A methionine on one of the target's helices lies at the heart of this binding site, where four greasy side chains of the starting binder gather around it. The target is a helix-turn-helix domain containing protein from Bacillus, and the design is a two-helix minibinder of 68 residues. Every structure and every change in binding described here is a computed prediction, not a measurement.

Target sequence: MALQQGKYMKKSRRNLYIALEELDLVLDESEVIQLREMWDEDKDILEIAKELGRHQLEIAALIMDQADKNKIKLRPMGLGA

Starting binder: SPPSAEDRRAAERLKRMLEDALARRRARILRAVREAGSPEVEEEVDAETRAVEARHLRLFRRVFMGEQ

Structure prediction before any mutation:
């Protein structure tokens, strides 16, 4: 029924995550999960930005947010030799 | 072994971009406060936004530049 389909789509789009609330950075929760996966794979920020279609500053802000909330581990600047 | 010169330059570029974004955010917020006609709130809002900026730059240095 239209209401059920609209509810599911609305809940999917309404699954928003607000990173660094003071900076008004808003993302889908699926993007946050994808970022954590890519970070765990040691991908660099530019690669993550390209994958998510976001500016590298937005990715850096998300990483800062997730580290501040203890959702990811700090790593050396994940840039290989 | 320390990060490469390329890595350090990338972090510095991101840091400057963050500083610029935070300054633009502060300017937007203070403009809105002035347009609301509440000069008493402006000083407090300025202090709060500067505290946010300082907090974010400290976090950036910790996460991307290896500082405590």
């Amino acid at each position: 029924m239209a209401l059920q389909q609209g509810k599911y789509m609305k809940k999917s789009r309404r699954n928003l995550y607000i990173a660094l609330e003071e900076l008004d950075l808003v993302l889908d929760e699926s993007e946050v999960i994808q970022l954590r996966e890519m970070w765990d794979e040691d991908k660099d920020i530019l690669e993550i930005a390209k994958e998510l279609g976001r500016h590298q500053l937005e990715i850096a802000a998300l990483i800062m947010d997730q580290a501040d909330k203890n959702k990811i581990k700090l790593r050396p600047m994940g840039l290989g030799a | 072994s320390p990060p490469s010169a390329e890595d350090r330059r990338a972090a510095e570029r991101l840091k400057r971009m963050l500083e610029d974004a935070l300054a633009r955010r502060r300017a937007r917020i203070l403009r809105a406060v002035r347009e609301a006609g509440s000069p008493e709130v402006e000083e407090e809002v300025d202090a709060e936004t500067r505290a946010v900026e300082a907090r974010h730059l400290r976090l950036f240095r910790r996460v991307f530049m290896g500082e405590q």

Each step makes substitutions in the best binder so far, the incumbent, and is judged against it.

The first step changes Met17 to Glu, Arg25 to Ile and His56 to Leu. Met17 rests on target His55 and Leu57, Arg25 hydrogen-bonds to the backbone of target Glu22, and His56 meets target Leu20, Glu22 and Leu23. Would dropping this variant mean missing a better binder?

Prediction: No, drop it; modelled binding declines sharply, and no reliable complex emerges. Isoleucine's side chain cannot donate the hydrogen bond, and glutamate may resent its greasy neighbour.

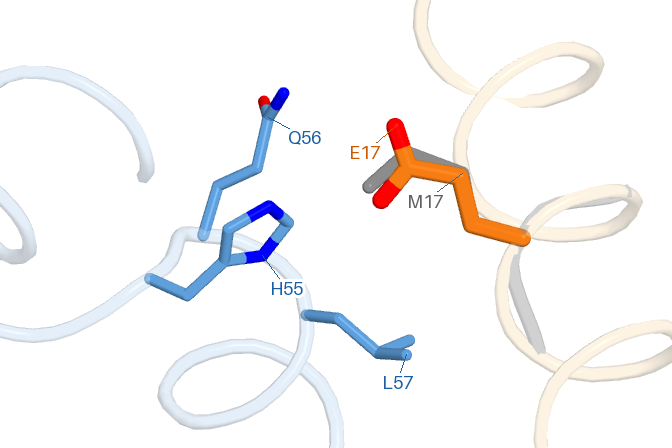
Met17 to Glu, overlaid on the earlier pose, with the old side chain gray, the new one orange, and target His55, Gln56 and Leu57 blue. Each close-up shows one of several predicted models, with close polar atoms joined by dashes; some don't hold up in repeat predictions, and the text doesn't count them.

Next, Leu18 to Met comes with Leu59 to Met. Both leucines touch that central methionine, target Met64; the first also reaches target Leu57, the second target Asp68. Is this an upgrade or a downgrade?

Prediction: A downgrade in computed binding. The methionines keep those partners, but the binder shifts, gaining contacts with target Ile18 and Trp39 while losing the Arg25 hydrogen bond. Branched leucine may hold the helices in register better than flexible methionine.

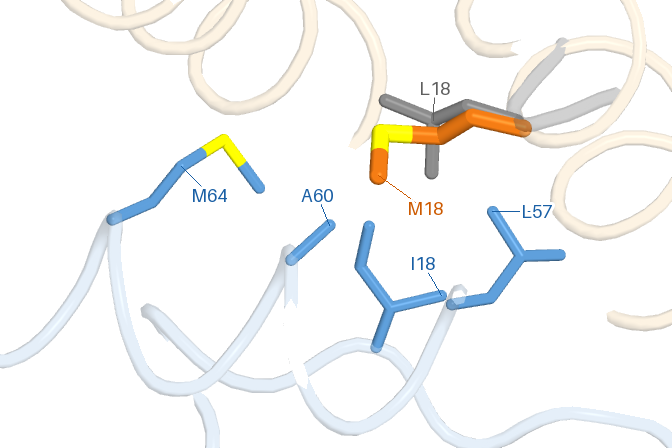
Leu18 to Met near target Leu57, Ala60 and Met64, with the old binder overlaid on the new pose.

Now take Arg25 to Val, Phe60 to Asp and Phe64 to Tyr. Arg25 holds target Glu22, Phe60 leans on target Met64, and Phe64 nestles among target Ile45, Ala60, Ile63 and Met64. Is a colleague right to expect poorer binding?

Prediction: Yes, expected binding is far poorer, and the binder's placement becomes uncertain. Burying a carboxylate and a hydroxyl against nonpolar residues is probably costly.

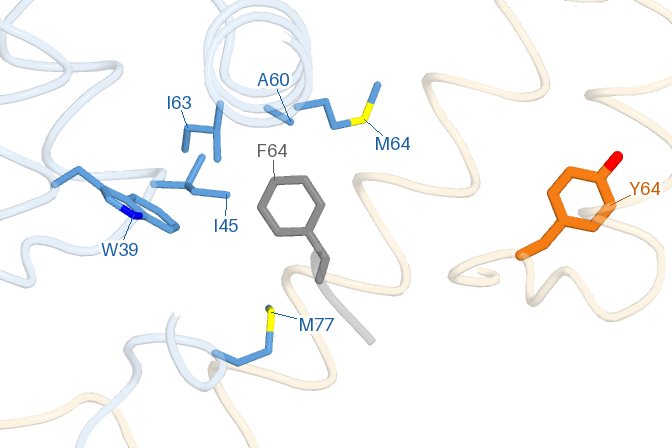
Phe64 to Tyr, superposed on the earlier pose, among target Ile45, Ala60, Ile63 and Met64.

Another step pairs Leu59 to His with Phe64 to Arg, replacing second-helix residues that both contact target Met64. Would this help or hurt the interaction?

Prediction: It is predicted to hurt badly, leaving no trustworthy arrangement to inspect. Both newcomers are polar and would likely surrender water for little return on this hydrophobic patch.

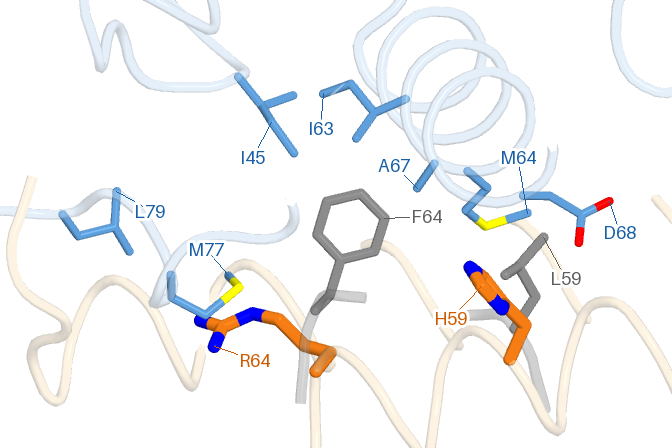
Phe64 to Arg and Leu59 to His, placed on the earlier pose by target Ile63, Met64 and Asp68.

Consider Ala11 to Trp with Arg25 to Lys, both on the first helix. Ala11 only grazes target Met77, while Arg25 lies against target Glu22 and Leu23. Is it correct that this variant outperforms the incumbent?

Prediction: Incorrect; modelled binding falls far short, with no settled complex. Lysine keeps the charge but lacks arginine's reach and flat hydrogen-bonding group, although tryptophan's bulk could equally be responsible.

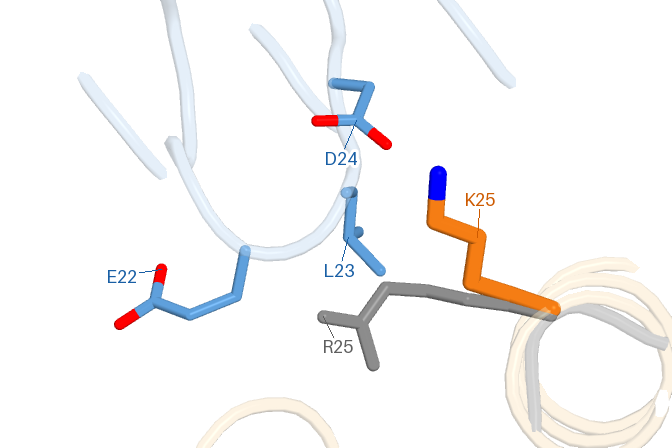
Arg25 to Lys, set on the earlier pose beside target Glu22, Leu23 and Asp24.

On the second helix come His56 to Met, Arg62 to Ile and Phe64 to Ile. His56 sits against target Leu20, Glu22 and Leu23, Arg62 brushes target Ala67 and Asp68, and Phe64 covers the patch around target Ile63. Does the binder stick better?

Prediction: No, computed binding is much worse, and the new contacts cannot be trusted. All three replacements are hydrophobic, which suggests that greasiness cannot stand in for the shape of a ring.

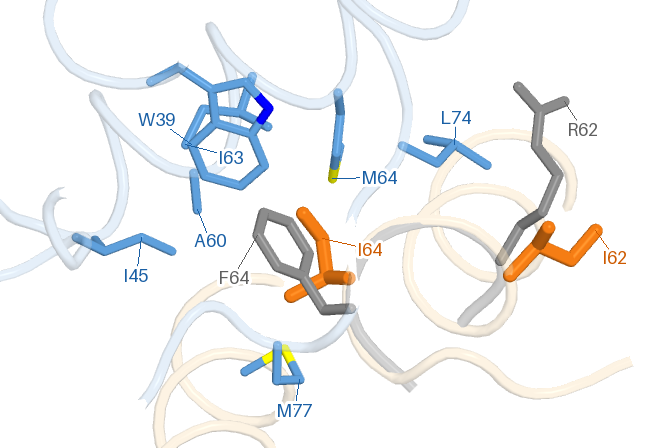
Phe64 to Ile and Arg62 to Ile, overlaid on the earlier pose near target Ile63, Met64 and Leu74.

Arg25 to Met and Leu59 to Trp replace the hydrogen-bond donor to target Glu22 and a leucine lying across target Met64 and Asp68. Would discarding this pair cost us a better binder?

Prediction: No, predicted binding drops steeply, and the binder finds no convincing seat. Methionine cannot replace the hydrogen bond, and tryptophan may overfill the leucine's space.

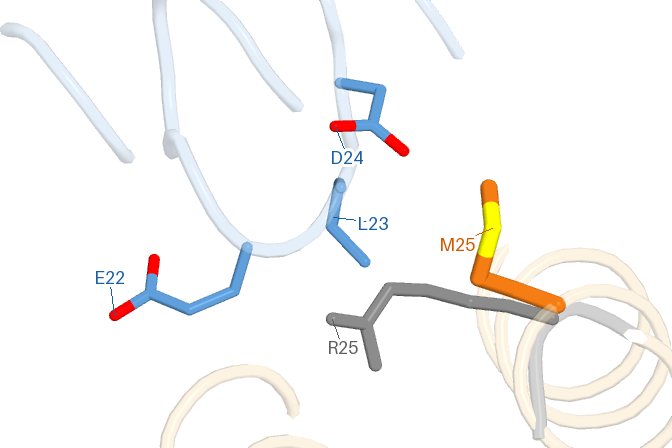
Arg25 to Met, superposed on the earlier pose by target Glu22, Leu23 and Asp24.

Still working from the starting design, try Pro3 to Trp, Ala11 to Thr and Ala32 to Arg. Pro3, in the opening loop, and Ala32, on the first helix, have no lasting target contact; Ala11 skims target Met77. Upgrade or downgrade?

Prediction: An upgrade in modelled binding, and this variant becomes the incumbent. Trp3 meets target Gly78, Thr11 meets target Leu79, and Arg32 finds no steady partner. Binder Leu14 also gains target Leu57 and Ala60. Engaging the target's terminal loop plausibly helps, though no single substitution can claim the credit.

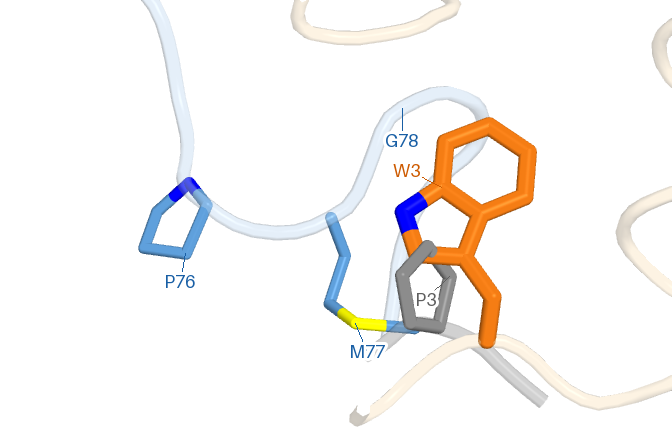
Pro3 to Trp beside target Pro76, Met77 and Gly78.

The following step combines Ala10 to Leu, Leu14 to Tyr and His56 to Tyr. Ala10 scarcely reaches target Leu79, Leu14 fits against target Gln56, Leu57 and Ala60, and His56 adjoins target Leu20, Glu22 and Leu23. A colleague expects weaker binding; should we agree?

Prediction: Yes, computed binding is far weaker, without a dependable pose. The larger tyrosines may crowd places that are already well filled.

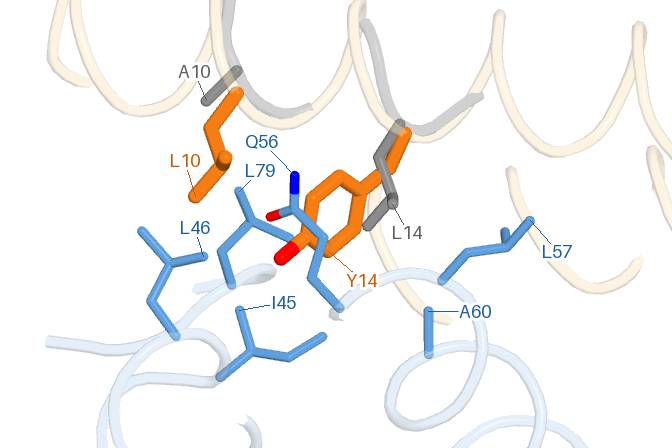
Leu14 to Tyr and Ala10 to Leu, placed on the earlier pose near target Gln56, Leu57 and Leu79.

Now Ala10 to Arg accompanies Thr11 to Ala. Both positions face target Leu79, which Ala10 grazes and Thr11 presses against. Would these substitutions help or hurt?

Prediction: They are expected to help, and both pass into the new incumbent. Arg10 forms a salt bridge with target Asp44 and lies along target Leu46 and Leu79, while Ala11 keeps only a glancing contact. Binder Asp7 gains target Met77, though contacts from Met17 to target His55 and Phe64 to target Ile45 lapse. Arginine's charged tip and nonpolar stem seem suited to an acid near leucines, but its effect is not separated from that of restoring Ala11.

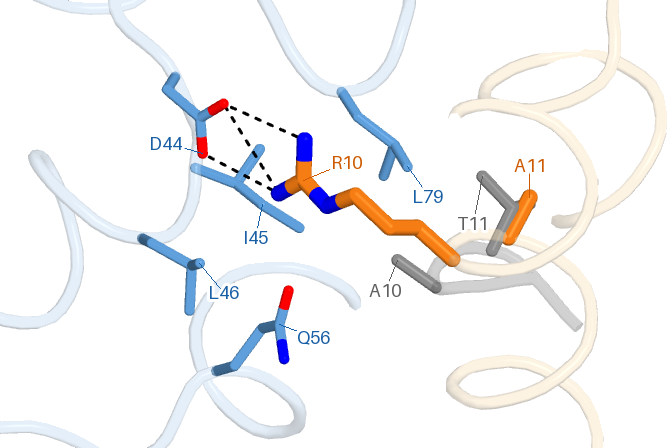
Ala10 to Arg and Thr11 to Ala with target Asp44, Leu46 and Leu79.

Take Pro2 to Ser with His56 to Ile. Pro2 touches target Met77, and His56 spans target Leu20, Glu22 and Leu23. Is it fair to say this variant beats the incumbent?

Prediction: No, it is modelled to underperform. Ser2 has no stable contact, and Ile56 meets target Leu16 as the binder moves. New contacts with target Ala19 and Trp39 appear, but the Arg25 hydrogen bond goes. Histidine may help position this end of the interface.

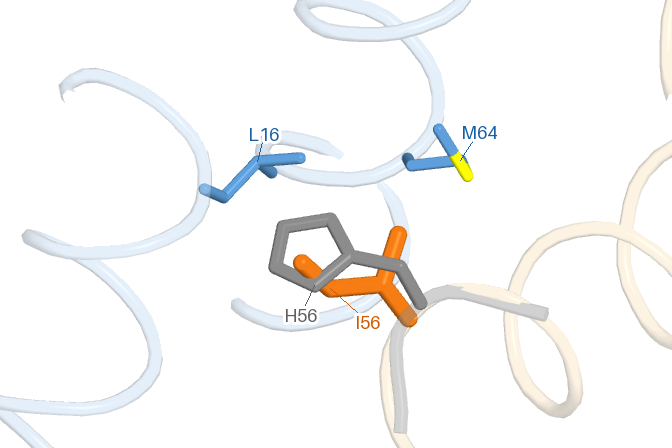
His56 to Ile with target Leu16 and Met64, the old binder superposed on the new pose.

Next are Ala21 to Leu and Phe60 to Trp. Ala21 just brushes target Leu57, and Phe60 rests on target Met64. Do they make the binder stick better?

Prediction: No, predicted binding is far worse. Leu21 reaches target Leu23 and Leu57, and Trp60 covers target Ala60 and Met64, but the binder is displaced, and its Leu14 and Leu18 leave target Leu57. The added bulk apparently buys contacts at the expense of existing packing.

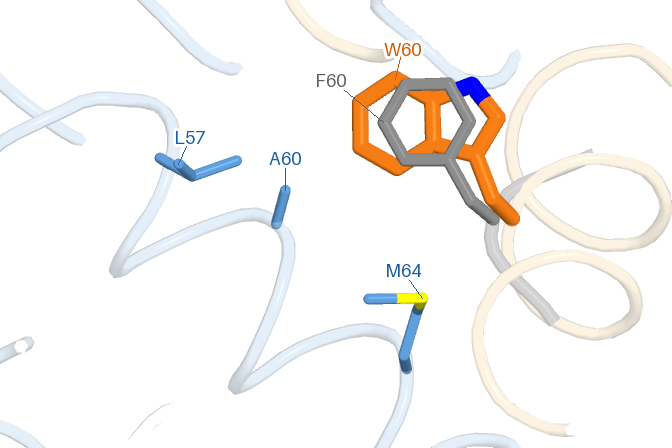
Phe60 to Trp near target Leu57, Ala60 and Met64, with the old binder set on the new pose.

Ala23 to Gly and Arg25 to Val both alter the first helix. Ala23 has no regular target partner, whereas Arg25 bonds to the backbone of target Glu22. Would skipping this variant mean overlooking a better binder?

Prediction: No, expected binding declines. Neither new residue holds the target, and in the shifted complex binder Val52 and His56 lose target Glu22, with Val52 turning to target Tyr17. The missing hydrogen bond is a likely cause, though glycine may also loosen the helix.

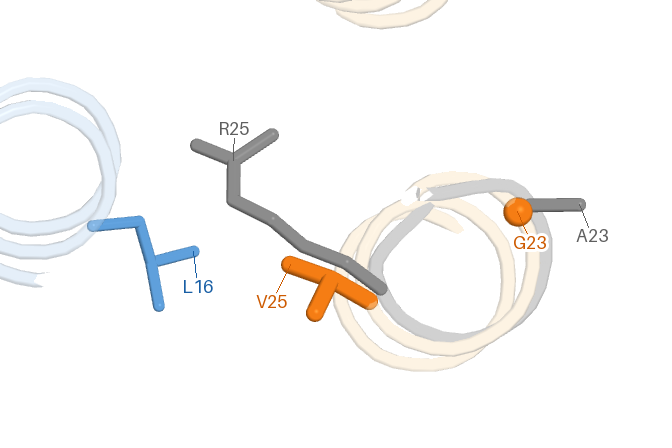
Arg25 to Val and Ala23 to Gly with target Leu16, the old binder overlaid on the new pose.

Consider Leu14 to Met, Met17 to Phe and Arg62 to Pro. Leu14 and Met17 share target Leu57, while Arg62 lightly touches target Ala67, Asp68 and Leu74. Is this a move up or down?

Prediction: A long way down in computed binding, with no credible placement. Proline lacks the backbone hydrogen that a helix needs and may distort the second helix, although the other substitutions could contribute.

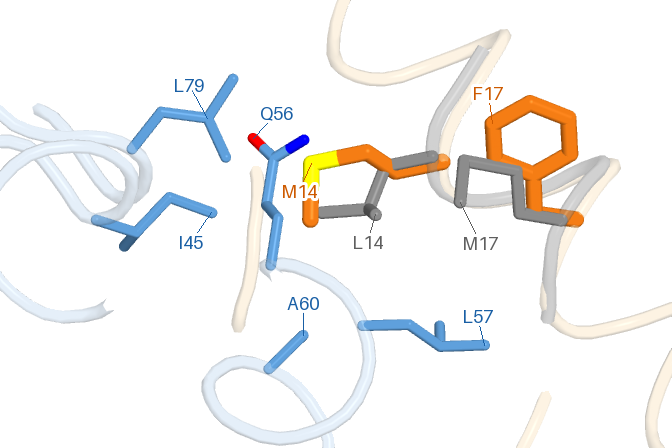
Leu14 to Met and Met17 to Phe, set on the earlier pose by target Gln56, Leu57 and Ala60.

Suppose we make Arg10 to Ile and Phe64 to Ile. Arg10 pairs with target Asp44, and Phe64 now contacts target Trp39, Ala60, Ile63, Met64, Gly78 and Leu79. Is a colleague justified in expecting poorer binding?

Prediction: Yes, modelled binding is much poorer, and the complex is ill defined. Isoleucine cannot form the salt bridge and probably cannot span the surface that phenylalanine covers.

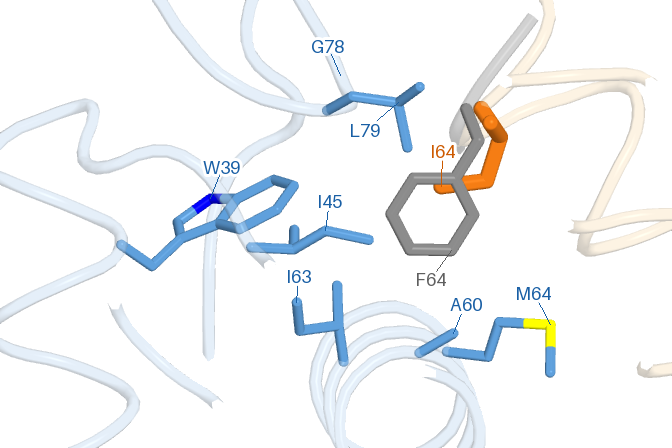
Phe64 to Ile, overlaid on the earlier pose among target Trp39, Ile63, Met64 and Leu79.

Phe60 to Asn and Arg62 to Val replace a ring lying on target Met64 and a side chain skirting target Ala67, Asp68 and Leu74. Help or harm?

Prediction: Severe harm to predicted binding, with no clear docking position. Asparagine is a small, polar substitute for the ring, and valine tends to destabilize helices, so either may be at fault.

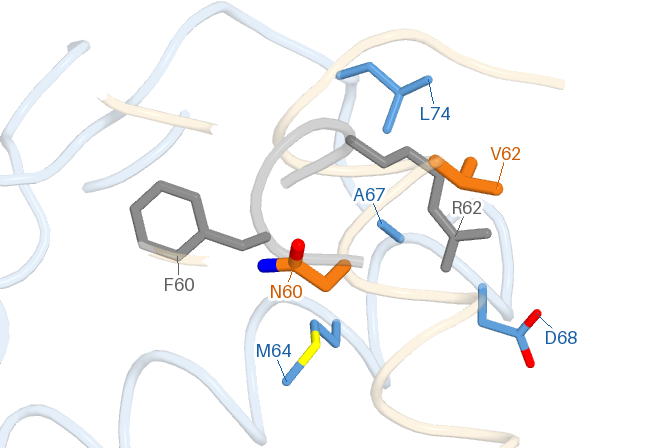
Arg62 to Val and Phe60 to Asn with target Met64, Ala67, Asp68 and Leu74.

The best design overall carries Pro3 to Trp, Ala10 to Arg and Ala32 to Arg. It is predicted to bind far better than the start, through a confidently modelled interface.

Final binder: SPWSAEDRRRAERLKRMLEDALARRRARILRRVREAGSPEVEEEVDAETRAVEARHLRLFRRVFMGEQ

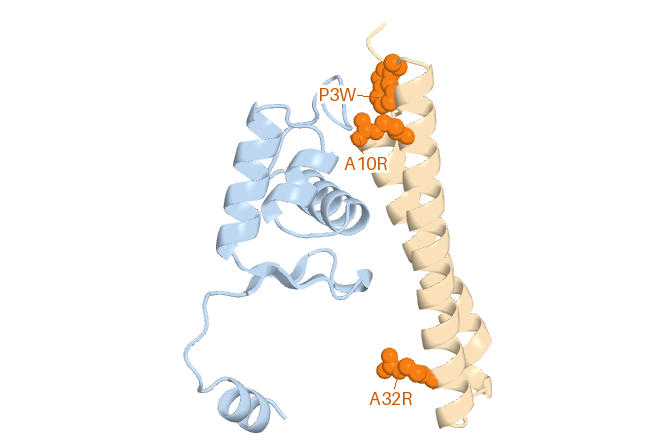
The whole final complex, with the target pale blue, the binder pale orange and side chains that differ from the start as orange spheres.

For this target, the predictions favor a closely fitted hydrophobic core. Binder Leu18, Leu59, Phe60 and Phe64 surround target Met64, binder Leu14 and Met17 cover target Leu57, and binder Val63 meets target Leu74. At one edge, they favor binder Arg25 and His56, offering a long hydrogen-bond donor and a compact ring to the region around target Glu22. At the other, they favor an arginine at binder position 10, reaching target Asp44 and the nearby leucines.

Because substitutions always come in groups, these preferences remain inferences. The predicted gains arise at positions that start with little or no target contact. The things to avoid are polar groups in the core, enlarging or reshaping its leucines and phenylalanines, replacing binder Arg25 or His56, and putting proline or glycine within the helices.